Side-chain substitutions in a minibinder against a Bacteroidales prohead serine protease domain-containing protein

This site asks a binder to cover exposed aliphatic and aromatic side chains while accommodating the lysines and arginines among them. It belongs to a prohead serine protease domain-containing protein from Bacteroidales, and the starting binder is a 65-residue design with two helices. All structures and outcomes described here are computed, and none is measured.

Target sequence: MPKEAIISTPRLNSYGARVLTEGIDLTQYQKNPVLLYMHRRGRKEDMPIGIMENVRVEGDTLYGTPKFDDDTEDERNISKKWERGTLRMLSAGLDIMEWSEDPTLLVAGQTRPTVTKSKLIEVSVVDIGANDDALQVGLYHEGKLLTLAAGEESDHLPLLNLTVHEEKTEQPPNNNIKKNMEKILLKLGLAPNATEDEAVAAITKLQEDKAAMTLARITDAVDTAIKEKRLTPDKKEKYIVLGKNVGLDTLNTLLDDMQPAQKPLDLVRPAGGGTAPTATLTWDKATPEQLADLRDNNREEYARLYKEYFGFAPKFN

Starting binder: MSRKRRGGSPEDMREYREFMERMDRAFDKLYDWHDKNGSSPVVMDLFLDALIHMLEYIIDFLRDF

Modelled complex:
Amino acid sequence: MPKEAIISTPRLNSYGARVLTEGIDLTQYQKNPVLLYMHRRGRKEDMPIGIMENVRVEGDTLYGTPKFDDDTEDERNISKKWERGTLRMLSAGLDIMEWSEDPTLLVAGQTRPTVTKSKLIEVSVVDIGANDDALQVGLYHEGKLLTLAAGEESDHLPLLNLTVHEEKTEQPPNNNIKKNMEKILLKLGLAPNATEDEAVAAITKLQEDKAAMTLARITDAVDTAIKEKRLTPDKKEKYIVLGKNVGLDTLNTLLDDMQPAQKPLDLVRPAGGGTAPTATLTWDKATPEQLADLRDNNREEYARLYKEYFGFAPKFN
Amino acid sequence: MSRKRRGGSPEDMREYREFMERMDRAFDKLYDWHDKNGSSPVVMDLFLDALIHMLEYIIDFLRDF
């Protein structure tokens, strides 16, 4: 009786990666379930040596039953060695569709990402498994078998940055992507290996600092109005609360109207922050006062300048 | 409506690299603008607003990746 054998598991494999069994698409392989030897194909002497039967997932493991042809001496020899147990290992040939560096999908010793989606394209008999308990697998990109040395960089199955696994402590290896992330974390005042929670906390701190600065500006405007006798001191808290609700520019307009002193410049300022509808105004040519006015009074024009200069649209609260 | 992103294919890693390079350039422009305009309360308000937005944009991108 032919014995069922393991084709694939989600264990660490010969590439230093993992393949999730639930992500293996069996649809096309079931229509042409070739059995190869050593992932060799494409030449007359490397024709399939049989077919796989009953290919199925059970739990986290892909199983199948090899059925050997017996037309050639080589096929008969392979079949005899399989019956004897000299050959006893299968290797999945998988075309990589998607992979992930998500730490929850990684295991100890893993050096490359976890393949989350793949297509089974062939199953092979192999003569040697991977070292120790590592699973032998053949990974393909666009129909071509990947042959990667340990530590070899590849865009198709890159090396992991091992510091992503560990909570702490060592700076990550330098490369363009990690260097850019390190710069961003440092701009937050964080270590290059900071966690998402630490980044969120830093952003919250910046939002609090911005709120405190806004409050200080409102307070200064009210205090100035009191000093210039446009408000009485007993109204200080009322107008601070008002400024927090309506914004500093509106507060300043109200405070300017409360007193004898006129500010003629305010009377001539056009709506939309003084931006003429010209093609020459840009973020770096506008003054900070013009930009703040646009942000408050012409959000569409502010967004245009912001996006043109920084490459991304702003968020408005 | 937002779309969830799955784990990375080689194309996803290229997209990740290009996104991070664009963000690095945006930060450089923001810091250069800040250096040119000083640290008045108006400048700092605009600077922190932009910085917070850029950092949130990165965090949103990473959550989908």
């Amino acid at each position: 009786m032919p014995k069922e054998a393991i084709i694939s598991t989600p264990r660490l494999n010969s590439y230093g990666a993992r393949v999730l069994t639930e992500g293996i698409d069996l649809t096309q392989y079931q229509k042409n379930p070739v059995l190869l030897y050593m992932h060799r194909r494409g030449r007359k002497e490397d024709m399939p040596i049989g077919i796989m039967e009953n290919v199925r997932v059970e739990g986290d493991t892909l199983y199948g039953t090899p059925k050997f042809d017996d037309d050639t001496e080589d096929e008969r020899n392979i079949s005899k060695k399989w019956e004897r147990g000299t050959l006893r290992m299968l290797s999945a040939g998988l075309d990589i569709m998607e992979w992930s560096e998500d730490p929850t999908l990684l295991v100890a010793g893993q050096t490359r990402p976890t393949v989350t989606k793949s297509k089974l394209i062939e199953v092979s008999v192999v003569d040697i498994g991977a070292n120790d308990d590592a699973l032998q697998v053949g990974l393909y990109h666009e129909g071509k078998l990947l042959t990667l040395a340990a530590g070899e960089e590849s865009d198709h199955l890159p090396l992991l940055n091992l510091t992503v696994h560990e909570e702490k402590t060592e700076q990550p290896p330098n490369n363009n992507i990690k260097k850019n992330m390190e710069k961003i974390l440092l701009k937050l005042g964080l270590a290059p290996n900071a966690t998402e929670d630490e980044a969120v906390a830093a952003i919250t701190k910046l939002q609090e600092d911005k709120a405190a600065m806004t409050l200080a500006r409102i307070t200064d405007a009210v205090d100035t109005a009191i000093k210039e006798k446009r408000l009485t001191p007993d109204k200080k808290e009322k107008y601070i609360v008002l400024g927090k609700n309506v914004g500093l520019d509106t507060l300043n307009t109200l405070l300017d109207d409360m007193q004898p002193a006129q500010k003629p410049l305010d009377l001539v300022r056009p709506a939309g922050g003084g931006t003429a509808p010209t093609a020459t105004l840009t973020w770096d040519k506008a003054t900070p006062e013009q930009l703040a006015d646009l942000r408050d009074n012409n959000r569409e024009e502010y967004a245009r300048l912001y996006k043109e200069y920084f490459g991304f649209a702003p968020k408005f609260n | 409506m937002s779309r969830k992103r799955r784990g990375g294919s080689p194309e996803d890693m290229r997209e990740y690299r290009e996104f991070m390079e664009r963000m690095d350039r945006a930060f450089d422009k923001l810091y250069d603008w800040h250096d040119k305009n000083g640290s008045s309360p108006v400048v700092m308000d605009l600077f922190l607003d932009a910085l917070i937005h850029m950092l949130e944009y990165i965090i949103d991108f990473l959550r989908d990746f």

Each step makes one or more substitutions in the template, the best binder up to that point.

Step 1. F27I, in helix 1, gives a predicted gain and becomes the template. Both side chains rest against target I184 and K187, so the smaller, branched isoleucine may simply fit that space better. Elsewhere, binder H53 picks up target F312, and binder D60 loses its salt bridge to target K315.

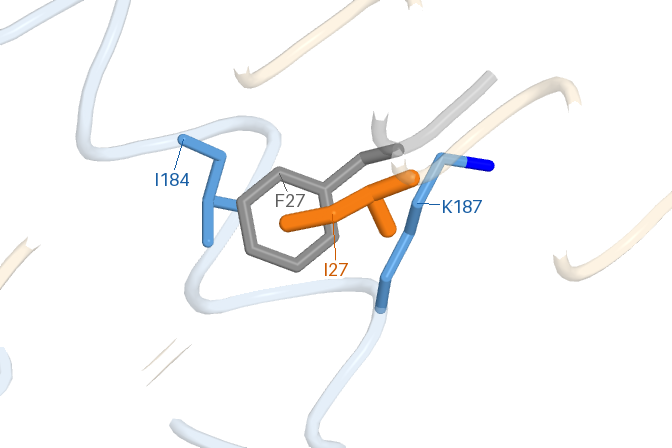
F27I beside target I184 and K187, with the old side chain in gray, the new one in orange and target residues in blue. The close-ups each come from a single predicted structure, whose polar contacts are dashed; only those that persist from model to model count as bonds in the text.

Step 2. D28E/P41Y leaves predicted binding about the same, and the template stands. In helix 1, D28 forms a salt bridge with target K187, whereas the longer glutamate finds no steady partner. In helix 2, tyrosine keeps the proline's contact with target R217 and adds M213. The two effects may cancel, or both may be small.

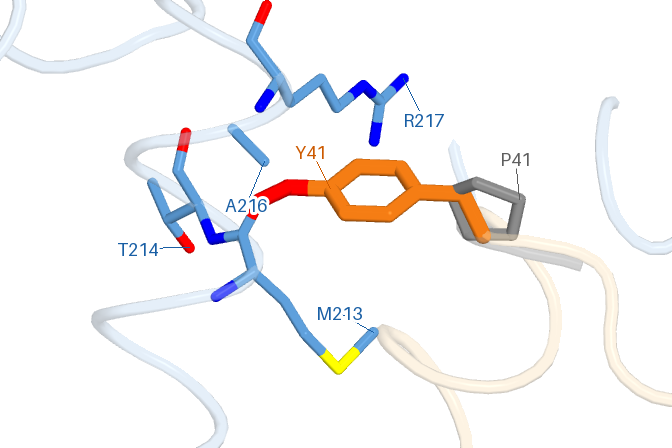
P41Y with target M213, T214, A216 and R217.

Step 3. Y57R, in helix 2, makes no appreciable predicted difference and is not kept. Arginine lies against target F312 as tyrosine does, suggesting that this contact does not require a ring. Binder K36 gains a salt bridge to target D284, while binder H53 loses target Y306, F312 and P314.

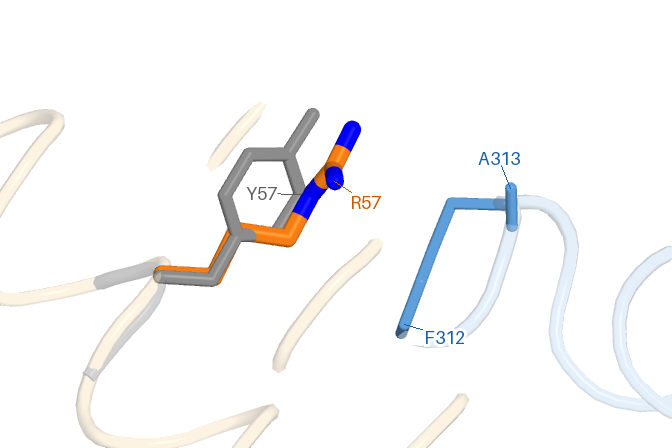
Y57R near target F312 and A313, with the old binder laid onto the new pose.

Step 4. I27F/M54V produces a predicted loss and is discarded. The restored phenylalanine still meets target I184 and K187. In helix 2, M54 spans target F310 and F312, but the shorter valine reaches only F312. Reversing the first step plausibly explains some of the loss, so the valine's own cost is unknown.

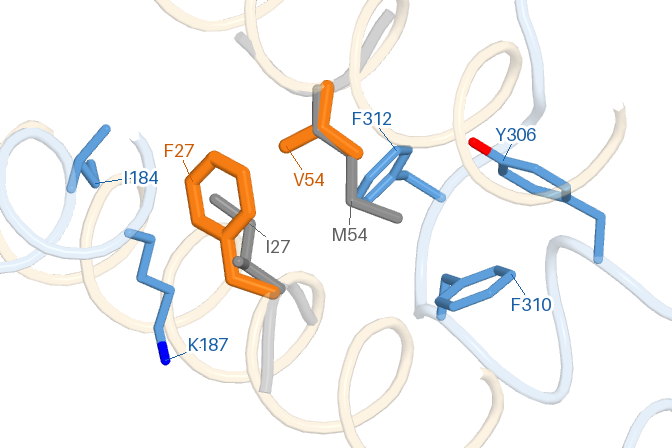
I27F/M54V with target I184, K187, Y306, F310 and F312.

Step 5. A large predicted loss follows from M54D. Aspartate gives up the methionine's packing against target F310 and F312 and hydrogen-bonds to target Y306, while binder H53 loses its own bond to that tyrosine. The likely cost is a charge placed among aromatic rings, with one hydrogen bond merely replacing another.

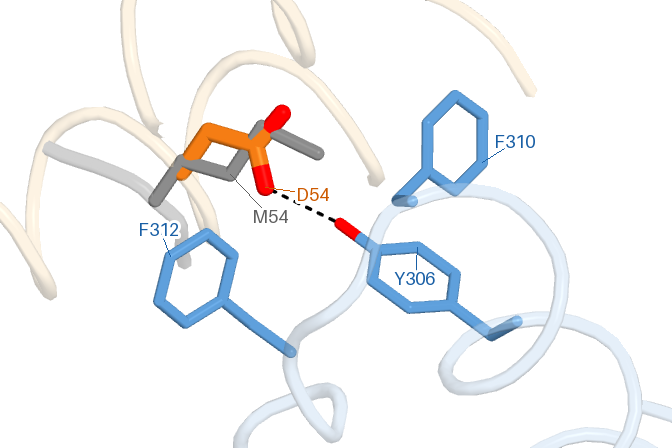
M54D with target Y306, F310 and F312.

Step 6. R6P, in the binder's N-terminal loop, is neutral in the prediction and is not carried forward. Neither residue makes a lasting contact with the target. Binder H53 loses its packing with target F312, as does binder R63 with target E196, at no evident cost.

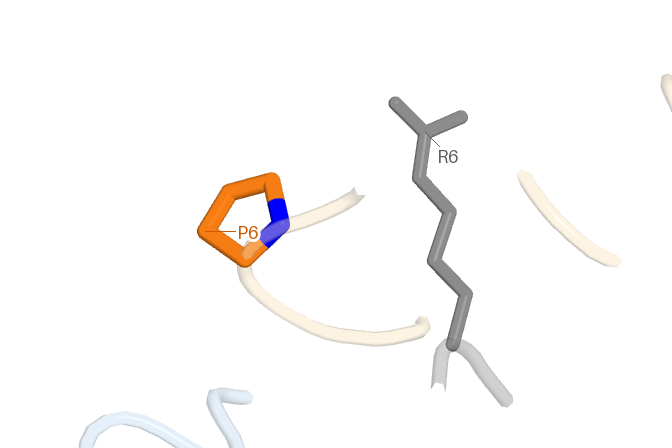
R6P, with the old binder laid onto the new pose and no target residue close enough to draw.

Step 7. L55P/R63A, both in helix 2, causes a large predicted loss. In the template, L55 sits against target L188 and I203, and R63 forms a salt bridge with target E196. The variant cannot be placed reliably on the target. Proline probably disrupts the helix, but its effect cannot be separated from removal of the arginine.

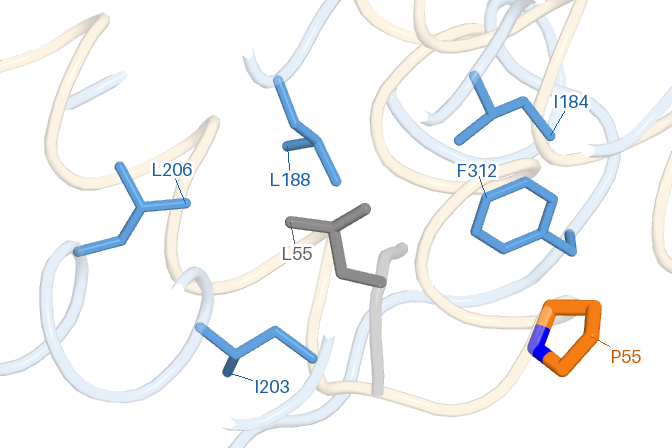
L55P laid onto the earlier design's pose, with target I184, L188, I203, L206 and F312.

Step 8. With L55F, predicted binding is essentially unchanged, so leucine stays. The ring retains target L188 and I203 and extends to I184 and K187, but binder I27 and Y31 lose their contacts with those last two residues, respectively. The added bulk appears to take over surface that the binder already covers.

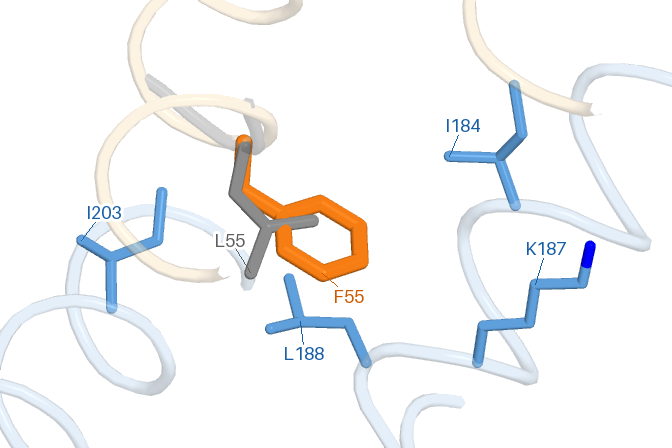
L55F with target I184, K187, L188 and I203, the old binder laid onto the new pose.

Step 9. A26L/L46T brings a large predicted loss. The template's A26, in helix 1, lies against target F310 and F312, and its L46, in helix 2, touches target P288, L291, A292 and R295. No dependable bound arrangement emerges for the variant. Leucine may crowd the two rings, or the shorter, more polar threonine may leave its site underfilled; either or both could be responsible.

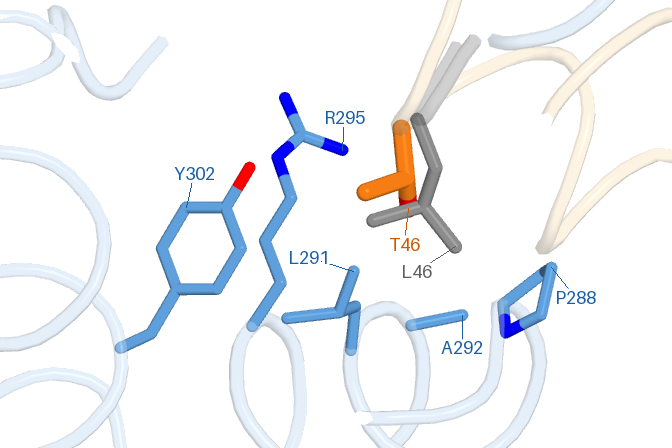
L46T with target P288, L291, A292, R295 and Y302.

Step 10. H53D/E56L, in helix 2, yields a predicted gain, and both substitutions join F27I in the template. Aspartate keeps the histidine's hydrogen bond to target Y306 and its contacts with P314 and K315, drops F312, and adds a hydrogen bond to the K315 backbone. Leucine exchanges the glutamate's hydrogen bond to target Q207 for packing against I203, K315 and N317. The binder shifts, bringing its F19 and R22 onto target F312 as its M54 leaves that ring. The backbone bond and the added nonpolar contact could each help, but neither is tested alone.

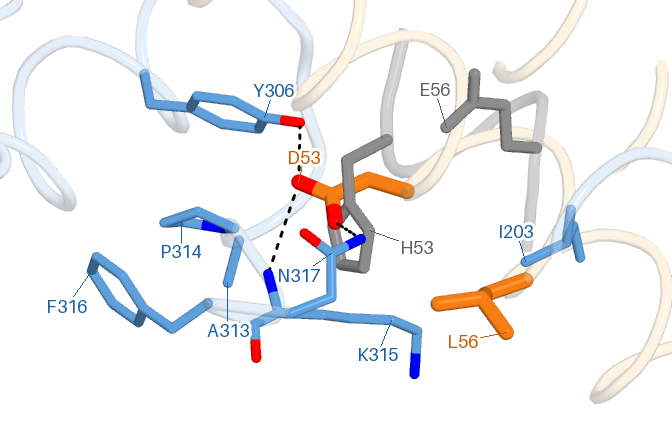
H53D/E56L with target I203, Y306 and A313 through N317.

Step 11. I52Q, in helix 2, results in a predicted loss. Isoleucine contacts target L206 and Q207, whereas glutamine touches only I203. The binder also moves, and its D45 loses a salt bridge to target K210. A polar amide seems a poor replacement for hydrocarbon beside the target's leucine.

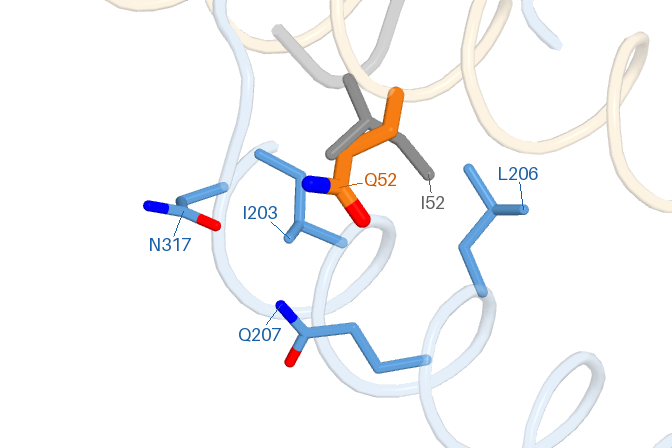
I52Q with target I203, L206, Q207 and N317.

Step 12. For D49L, in helix 2, the prediction is a loss. Aspartate forms salt bridges with target K210 and R295, and leucine touches both without offsetting their charge. In the shifted complex, binder D45 and L46 also lose their interactions with target R295. This basic patch apparently favors a carboxylate over extra nonpolar surface.

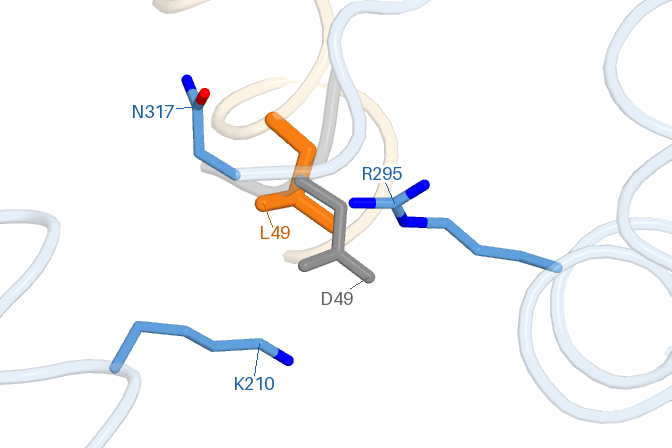
D49L with target K210, R295 and N317.

Step 13. L30F, in helix 1, leads to a large predicted loss. Leucine rests against target F310, and with phenylalanine the binder has no reliable placement. Since both residues are hydrophobic, the likely difficulty is the size and rigidity of the ring, although there are no new contacts to confirm this.

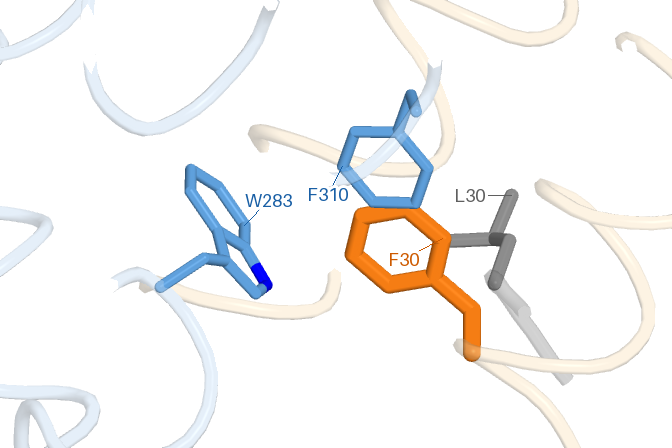
L30F laid onto the earlier design's pose, with target W283 and F310.

Step 14. I52T/D53N shows a large predicted loss. Threonine keeps target Q207 but no longer reaches L206. Asparagine preserves the contacts with target P314 and K315, including the backbone hydrogen bond, but loses the bond to Y306. As the binder shifts, its M20 and M23 leave target I184, and its D24 loses a salt bridge to target K187. Parting from target L206 echoes I52Q, though the two substitutions' shares are unresolved.

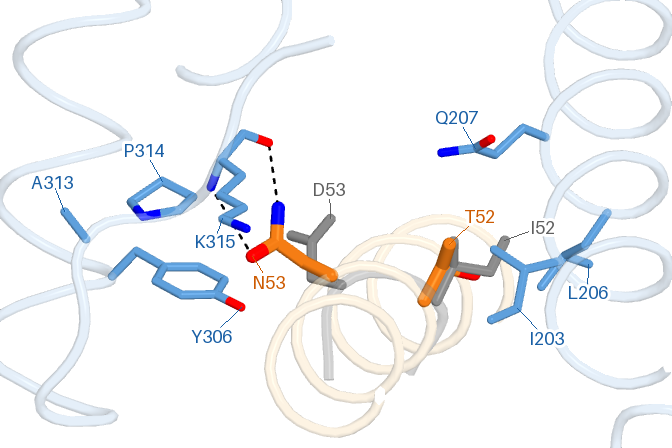
I52T/D53N with target I203, L206, Q207, Y306 and A313 through K315, the old binder laid onto the new pose.

Step 15. M20Y, in helix 1, comes out level with the template in the prediction and is not adopted. Methionine contacts target N180, M181 and I184. Tyrosine, with the binder repositioned, keeps N180 and I184 but loses M181, so the larger side chain finds no new partner.

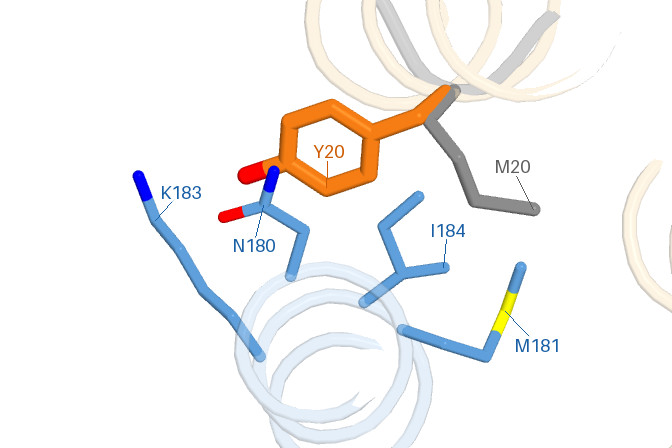
M20Y with target N180, M181, K183 and I184, the old binder laid onto the new pose.

Step 16. M20F delivers a predicted gain and enters the template. Phenylalanine retains target N180 and M181 and trades I184 for I177. Because tyrosine brings no gain, a ring alone is not enough. Without the hydroxyl, it may settle more readily against the target's nonpolar I177 and M181.

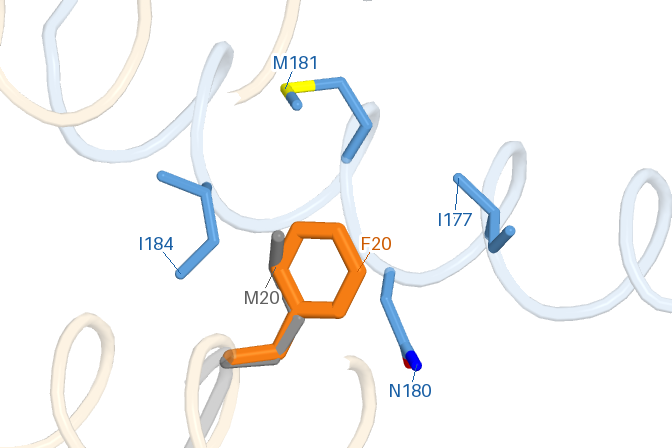
M20F with target I177, N180, M181 and I184, the old binder laid onto the new pose.

The best design overall is M20F/F27I/H53D/E56L, which shows a large predicted gain over the start and has a confidently modelled interface.

Final binder: MSRKRRGGSPEDMREYREFFERMDRAIDKLYDWHDKNGSSPVVMDLFLDALIDMLLYIIDFLRDF

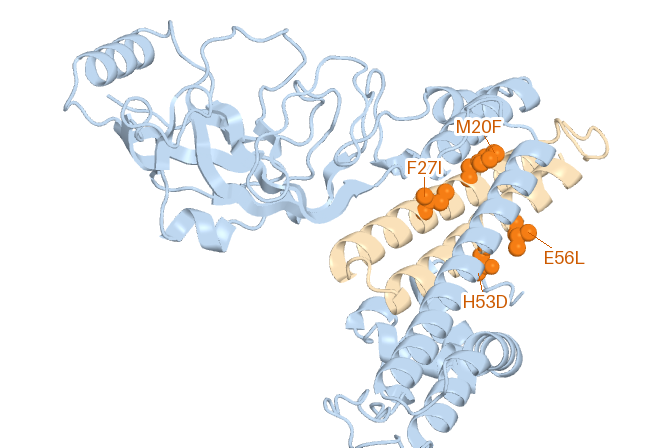
The whole final complex, with the target in pale blue, the binder in pale orange and side chains that differ from the start as orange spheres.

The predictions favor well-fitted nonpolar side chains along the target's helices. These are phenylalanine at binder position 20 against target I177 and M181, isoleucine at 27 against target I184 and K187, isoleucine at 52 against target L206, and leucine or phenylalanine at 55 against target L188 and I203. Beside target F310, they favor leucine at binder position 30 and methionine at 54. The binder's small A26 and aliphatic L46 are also worth keeping, although they are tested only together.

Acidic residues are favored where they have specific partners. Binder D49 pairs with target K210 and R295, and binder D53, favored in combination with L56, hydrogen-bonds to target Y306 and the K315 backbone. Binder positions 6 and 57 tolerate the replacements tried. The predictions argue against a buried acid at 54, an aromatic ring at 30, a polar side chain at 52, a nonpolar replacement at 49 and, probably, proline in the middle of helix 2.